# Mutating a minibinder against a DUF4279 protein

The target was a DUF4279 domain-containing protein from Verminephrobacter aporrectodeae.

Target sequence: MLLPLWSTLTSQCGDTMTQQKKVPNHVYTVELRFLGEPSEISDRLNLKPSNSFSKKQNQKMKRPRRPYWGYSGRGEAGYLRKWESLGDGLKFLLEILRSRKSEIIAIGHQFDGHWWCVHFQSSFNGGPTLSPQLLAEVGSYEMPLCIDDYHVSEE

Starting binder: MKEELEKLLKALEKHPEKVFEIADDAIDVAEEMVEKAKDPDIASFIQEQIDHLSGDAGYDADSQVDIVKFFINLVLALMFR

Backbone model:
């Protein structure tokens, strides 16, 4: 019962109403992804993944997947699970990863490295705007940037 | 089948750490529904979503809960209006 409840909330004053209306039309997740055994990739990068799926875990699943290593920066200061700006999410990851750039490039060719970005939107149109400086830095890692788009209802 | 998808959606919200297992179960239900679908355009569209979720979109736990929710809700909306 969403609509009747919202109607009664207007009688409570503006404080309640001003804090409820925060549904962004565009949100993004971002990660650096490699396809390969997570323990090997973690060792090569000296970096713990945010998400991973080992060959051993895959053998227990109904639908087997390739092993993978994913890093979204979970646990780091400034981390957001969902970003309103794709550019801000990418800048956040780059700030953390710059000290490892040479090794990321080295394993990127070996393990099909890519930037995996997911875009959820409730608006009819629109998408990310990325600065030339950001595009140049992302590109300097020598791997693709992939954006997977989903049009969701506001409810 | 509708009830199965609704149960999986609730399970995903309560246990997001099981997202891959729930995704596999949701795909199984959706594949059975594609086989039984009367509208070939809807069946083809759902099969395309199954293939997408089984491929590159089938990783990443951070976004995966939302992707699997989107998938389940899409199948529910298309098959049970």
């Amino acid at each position: 019962m969403l609509l009747p409840l919202w109607s009664t909330l207007t009688s409570q004053c503006g404080d309640t109403m001003t804090q409820q209306k925060k549904v962004p039309n565009h949100v993004y997740t971002v990660e650096l992804r490699f396809l390969g055994e997570p323990s090997e990739i973690s060792d090569r990068l000296n970096l713990k993944p945010s998400n991973s799926f080992s060959k051993k875990q895959n053998q227990k699943m109904k639908r087997p997947r390739r092993p993978y290593w994913g890093y979204s920066g979970r646990g780091e200061a400034g981390y957001l699970r969902k970003w309103e700006s794709l550019g801000d999410g990418l800048k956040f990851l780059l700030e953390i990863l710059r000290s490892r750039k040479s090794e990321i490039i080295a394993i990127g060719h070996q393990f099909d490295g890519h930037w995996w970005c997911v875009h959820f939107q409730s608006s009819f149109n629109g998408g990310p705007t990325l600065s030339p400086q950001l595009l140049a830095e992302v590109g300097s890692y020598e791997m693709p940037l992939c954006i997977d788009d989903y049009h969701v209802s506001e409810e | 089948m509708k009830e199965e998808l609704e149960k999986l959606l609730k399970a995903l919200e309560k246990h997001p750490e099981k997202v891959f297992e729930i995704a596999d179960d949701a795909i199984d239900v959706a594949e059975e529904m594609v086989e039984k679908a009367k509208d070939p355009d809807i069946a083809s569209f759902i099969q395309e979503q199954i293939d997408h979720l089984s491929g590159d979109a089938g990783y990443d736990a951070d976004s995966q809960v939302d992707i699997v929710k989107f998938f389940i809700n899409l199948v529910l909306a298309l098959m049970f209006r």

All structures and binding effects here came from computation rather than measurement.

## 1. p.Asp60Pro

The binder's loop residue Asp60 hydrogen-bonded through its backbone to target Tyr68 and lay near the like-charged target Glu31. The mutant was predicted to bind better and became the running best. Pro60 packed against target Trp116 and Val118. It probably relieved repulsion while its ring shaped the loop to fit this hydrophobic patch.

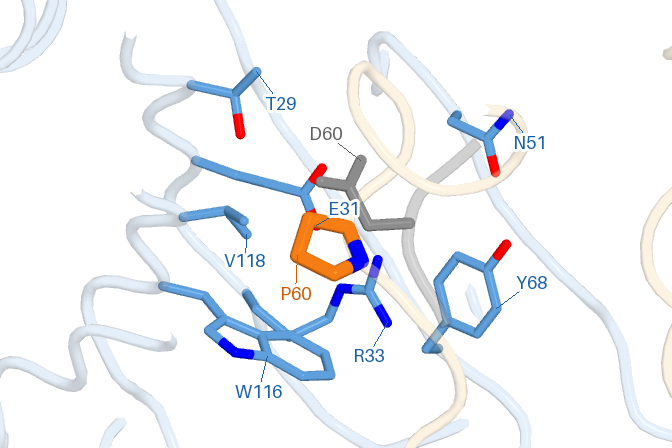
Position 60 in p.Asp60Pro (old side chain gray, new orange), with target residues including Glu31, Trp116 and Val118 in blue. Dashes in these pictures mark polar contacts in a single prediction; some don't hold up in repeat predictions, and the text doesn't count them.

## 2. p.Ala23Pro/p.Ala61Arg

Ala23, in binder helix 2, grazed target Arg65; Ala61, in helix 4, touched target Asn51 and made a backbone hydrogen bond to Glu31. Swapping in both left a far weaker predicted binder. Pro23 had no lasting contact, and Arg61 kept only Asn51. Proline may have disrupted the helix, or arginine crowded the site.

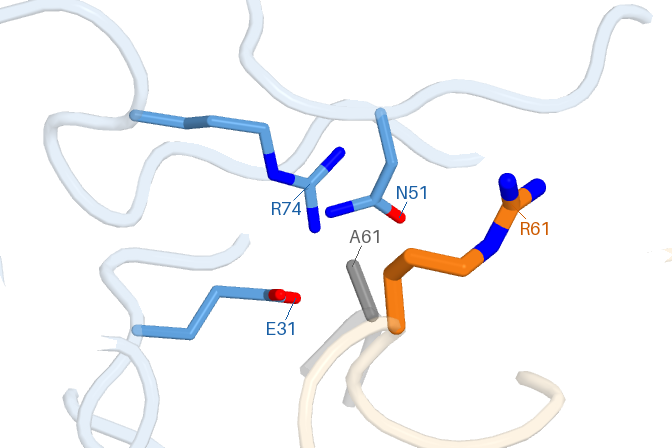
The p.Ala61Arg site beside target Glu31, Asn51 and Arg74.

## 3. p.Pro60Lys/p.Ile67Met

Pro60 rested on target Trp116 and Val118, and Ile67, in binder helix 4, on target Phe120 and Tyr150. Predicted binding fell far below the running best. Met67 kept its partners and added Val118, but Lys60 left the hydrophobic patch for target Tyr68. Losing proline was the likelier cause, though it was not isolated.

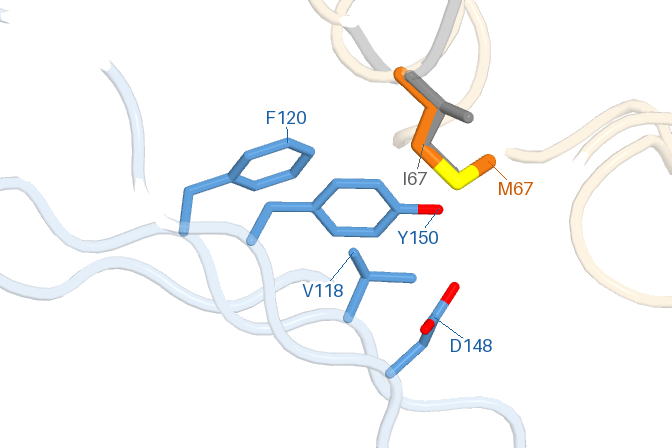
The p.Ile67Met site with target Val118, Phe120 and Tyr150.

## 4. p.Phe20Tyr/p.Leu53Gly/p.Ala61Leu

Phe20, in binder helix 2, lay against target Phe53, Arg65 and Tyr68. Leu53, in helix 3, skimmed target Arg65, while Ala61 met Glu31 and Asn51. The combination was predicted to be highly detrimental. Tyr20 hydrogen-bonded to Tyr68 but lost Arg65, Gly53 made no stable contact, and Leu61 only brushed Asn51. Poorer packing or a glycine-loosened helix could have been responsible.

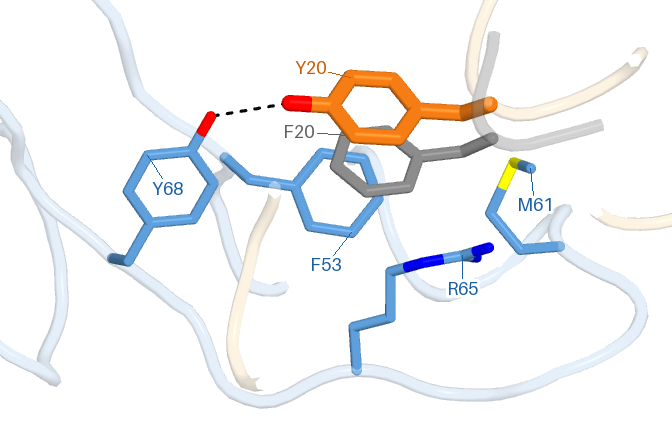
The p.Phe20Tyr site among target Phe53, Arg65 and Tyr68.

## 5. p.Asp28Lys/p.Ile67Val

Asp28, in binder helix 2, formed salt bridges with target Lys62 and Arg63, and Ile67 contacted target Phe120 and Tyr150. The mutant bound far worse in the prediction. Val67 retained both partners, whereas Lys28 hardly reached Arg63. Facing a basic loop with a positive charge probably hurt, although the smaller valine may have contributed.

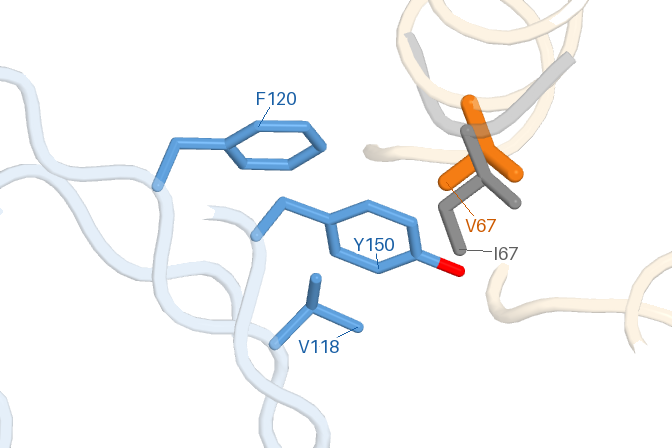
The p.Ile67Val site with target Val118, Phe120 and Tyr150.

## 6. p.Leu53Trp

The binder's Leu53 had only glancing contact with target Arg65. Substituting tryptophan gave a weaker predicted binder. Trp53 stayed just as peripheral, and binder His52 lost its hydrogen bond to target Tyr150. The bulk may have disturbed helix 3 without adding useful contact.

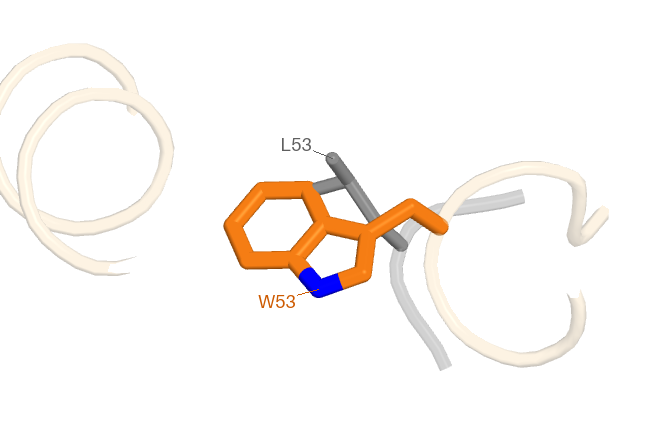
The p.Leu53Trp site, with no target residue close enough to draw.

## 7. p.Phe20Tyr/p.Pro60Glu/p.Asp66Glu

Binder Phe20 touched target Phe53, Arg65 and Tyr68, and Pro60 touched Trp116 and Val118. Asp66, in helix 4, paired with target Arg81 and Lys82 beside Phe120. Computed binding went down against the running best. Glu66 preserved its contacts, but Tyr20 kept only Phe53, and Glu60 put negative charge back beside target Glu31. Either change could have mattered.

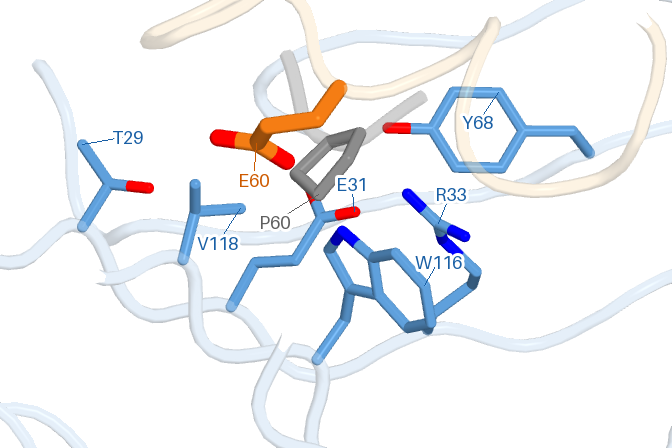
The p.Pro60Glu site near target Glu31, Trp116 and Val118.

## 8. p.Glu21His/p.Glu31Asp/p.Leu53Asp

In binder helix 2, Glu21 leaned on target Met61 and Glu31 formed a salt bridge with target Arg63; Leu53 grazed Arg65. Together the mutations were predicted to be detrimental. His21 and Asp31 kept their partners, while Asp53 had none. The contacts explained little, though aspartate generally suits helices poorly.

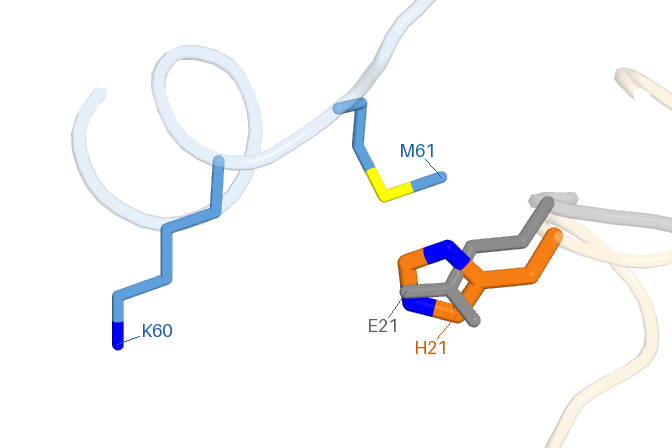
The p.Glu21His site beside target Lys60 and Met61.

## 9. p.Glu21His/p.Tyr59Phe/p.Gln64Arg

Binder Glu21 touched target Met61, the backbone of loop residue Tyr59 hydrogen-bonded to target Arg33, and Gln64, in helix 4, scarcely reached target Asn51 and Tyr68. This mutant was predicted to bind better and became the running best. His21 and Phe59 kept the old contacts. Arg64 hydrogen-bonded to Asn51 and Tyr68, despite lying near the like-charged Arg33. Its longer reach plausibly helped, but no mutant tested it alone.

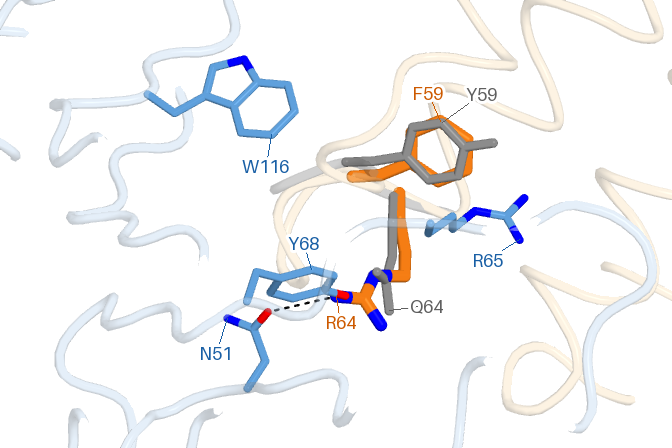
The p.Tyr59Phe/p.Gln64Arg sites with target Asn51, Arg65, Tyr68 and Trp116.

## 10. p.Pro60Ile

The binder's Pro60 now nestled against target Glu31, Trp116 and Val118. Swapping in isoleucine left a far weaker predicted binder. Ile60 contacted target Tyr68 instead, and binder Asp56 and Ala57 lost backbone hydrogen bonds to target Arg66 and Arg33, respectively. Hydrophobicity alone seemed insufficient; proline's backbone constraint probably mattered.

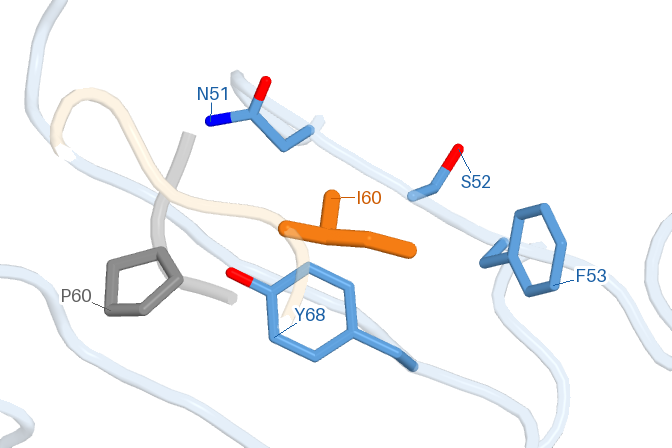
The p.Pro60Ile site near target Asn51, Phe53 and Tyr68, with the old binder laid onto the new pose.

## 11. p.Glu31Asp/p.Asp66Gln

Binder Glu31 formed a salt bridge with target Arg63, as Asp66 did with Arg81 and Lys82. Predicted binding dropped relative to the running best. Asp31 kept its bridge, while Gln66 only hydrogen-bonded to Lys82 and touched target Phe120. The missing charge at 66 was the likelier explanation.

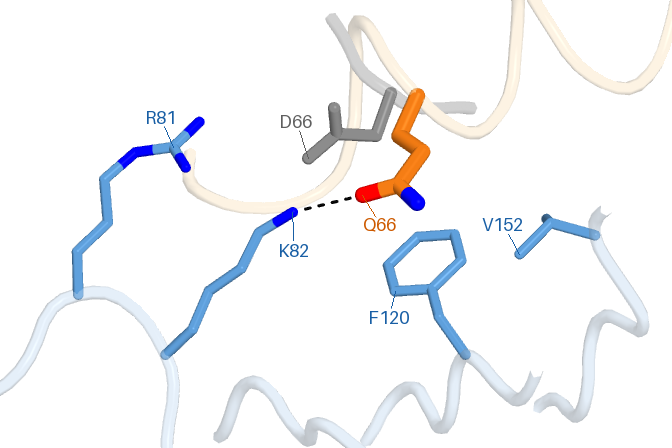
The p.Asp66Gln site with target Arg81, Lys82 and Phe120.

## 12. p.Phe70Tyr

Phe70, in binder helix 4, rested against target Tyr150. The mutation was predicted to be detrimental. Tyr70 retained that contact and added target Val152, so the contacts did not explain the decline.

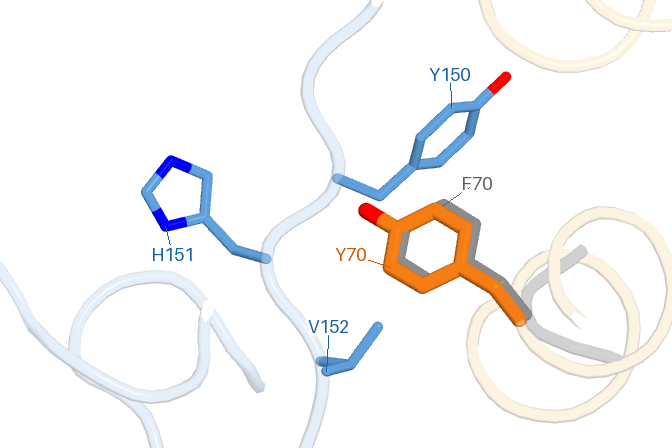
The p.Phe70Tyr site beside target Tyr150, His151 and Val152.

## 13. p.Ala23Gln/p.Ser63Met/p.Phe70Leu

Binder Ala23 had no persistent contact. Ser63, in helix 4, hydrogen-bonded to target Thr29 and touched Val118 and Phe120, while Phe70 met target Tyr150. The mutant bound far worse in the model. Gln23 brushed target Arg65, Leu70 added Phe120, and Met63 traded Val118 for Val27. The binder's loop also lost backbone hydrogen bonds, perhaps because methionine overfilled a tight site.

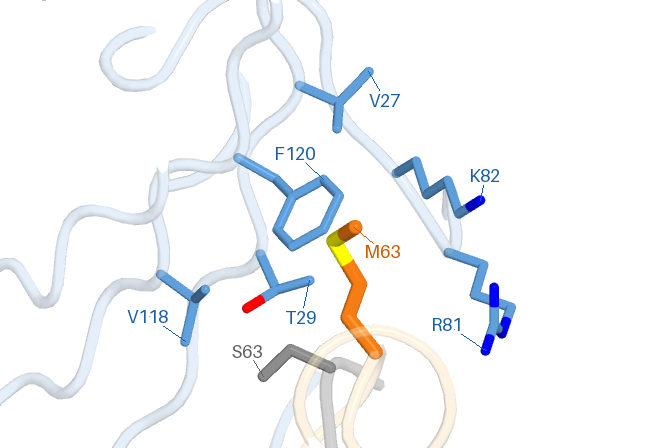
The p.Ser63Met site among target Val27, Thr29, Val118 and Phe120.

## 14. p.Asp66Asn

The binder's Asp66 paired with target Arg81 and Lys82 and touched Phe120. Substituting asparagine left a much weaker predicted binder. Asn66 kept only Phe120. Because the two side chains are similar in shape, this lone mutation pointed to the negative charge as essential.

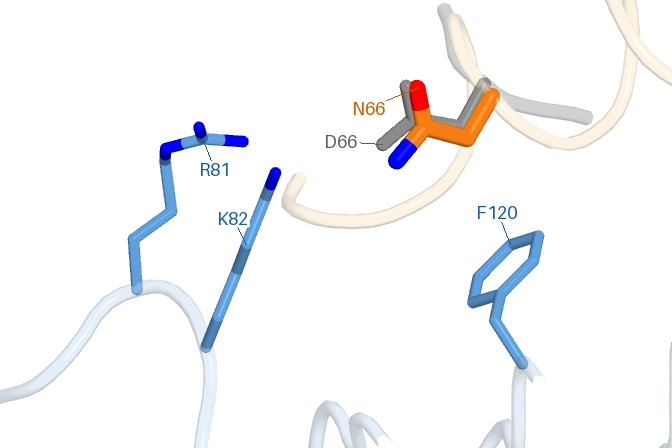
The p.Asp66Asn site with target Arg81, Lys82 and Phe120.

## 15. p.Ser63Ala/p.Phe71Tyr

Binder Ser63 sat against target Thr29, Val118 and Phe120, hydrogen-bonding to the threonine; Phe71, in helix 4, had no consistent partner. Predicted binding rose, making this mutant the running best. Ala63 kept the packing without the hydrogen bond, and Tyr71 reached target Tyr150. A small, helix-friendly residue on a largely nonpolar surface, the added aromatic contact, or both may have helped.

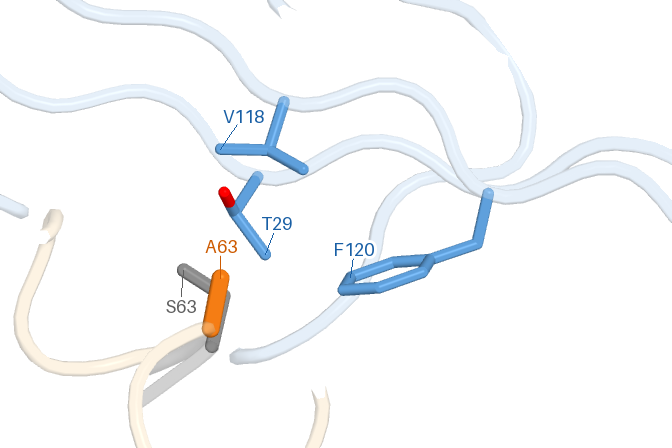
The p.Ser63Ala site against target Thr29, Val118 and Phe120.

## 16. p.Ile67Asp

The binder's Ile67 lay against target Val118, Phe120 and Tyr150. The mutation was predicted to be severely detrimental. No reliable bound arrangement emerged, so new contacts could not be assigned. Burying a charge in this hydrophobic patch was probably too costly.

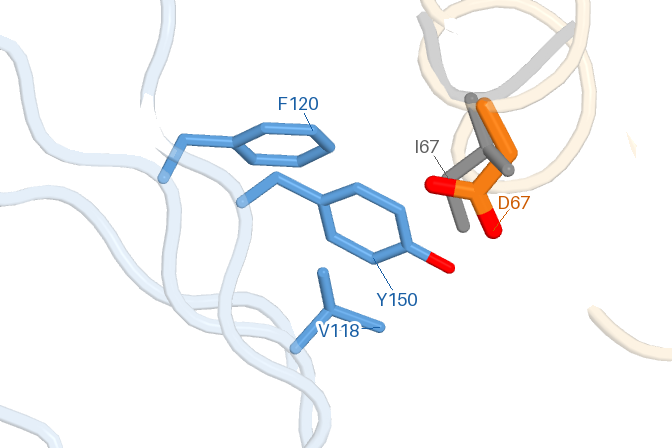
The p.Ile67Asp mutant laid onto the earlier design's pose, beside target Val118, Phe120 and Tyr150.

## 17. p.His21Phe/p.Phe59Leu

Binder His21 touched target Met61, and the Phe59 backbone hydrogen-bonded to target Arg33. The mutant was predicted to bind worse. Both contacts survived, although binder Pro60 lost touch with target Glu31. The loop may have shifted, but the cause remained unclear.

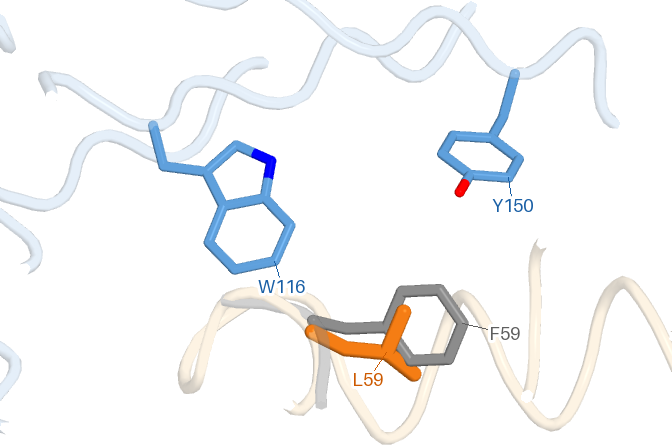
The p.Phe59Leu site near target Trp116 and Tyr150.

## What the predictions favored

Mutant 15 was the overall best, carrying p.Glu21His/p.Tyr59Phe/p.Asp60Pro/p.Ser63Ala/p.Gln64Arg/p.Phe71Tyr. It was predicted to bind far better than the starting design, with a confidently modelled interface.

Final binder: MKEELEKLLKALEKHPEKVFHIADDAIDVAEEMVEKAKDPDIASFIQEQIDHLSGDAGFPADARVDIVKFYINLVLALMFR

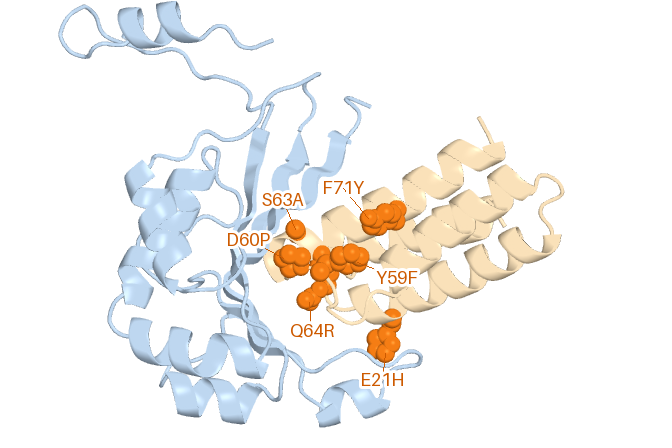
The final complex, with the target pale blue, the binder pale orange and the changed side chains as orange spheres.

The predictions favored a close nonpolar fit on the target's strands: binder Pro60 on Trp116 and Val118, a small residue at 63, hydrophobic Ile67 on Val118, Phe120 and Tyr150, and Phe70 on Tyr150. Binder Phe20 covered target Phe53, Arg65 and Tyr68. Binder Arg64 and Tyr71 added contacts, though each arrived with other mutations.

The target's basic loops called for acids: binder Asp24, Asp25, Asp28 and Glu31 along target Lys62, Arg63 and Arg65, and binder Asp66 against target Arg81 and Lys82.

The clearest changes to avoid in the binder were replacing Pro60, neutralizing Asp66 and putting an acid at 67, with milder predicted penalties for Trp53 and Tyr70. Bulk at 61 or 63 and a positive charge at 28 also looked unfavorable, but were tested only in combinations.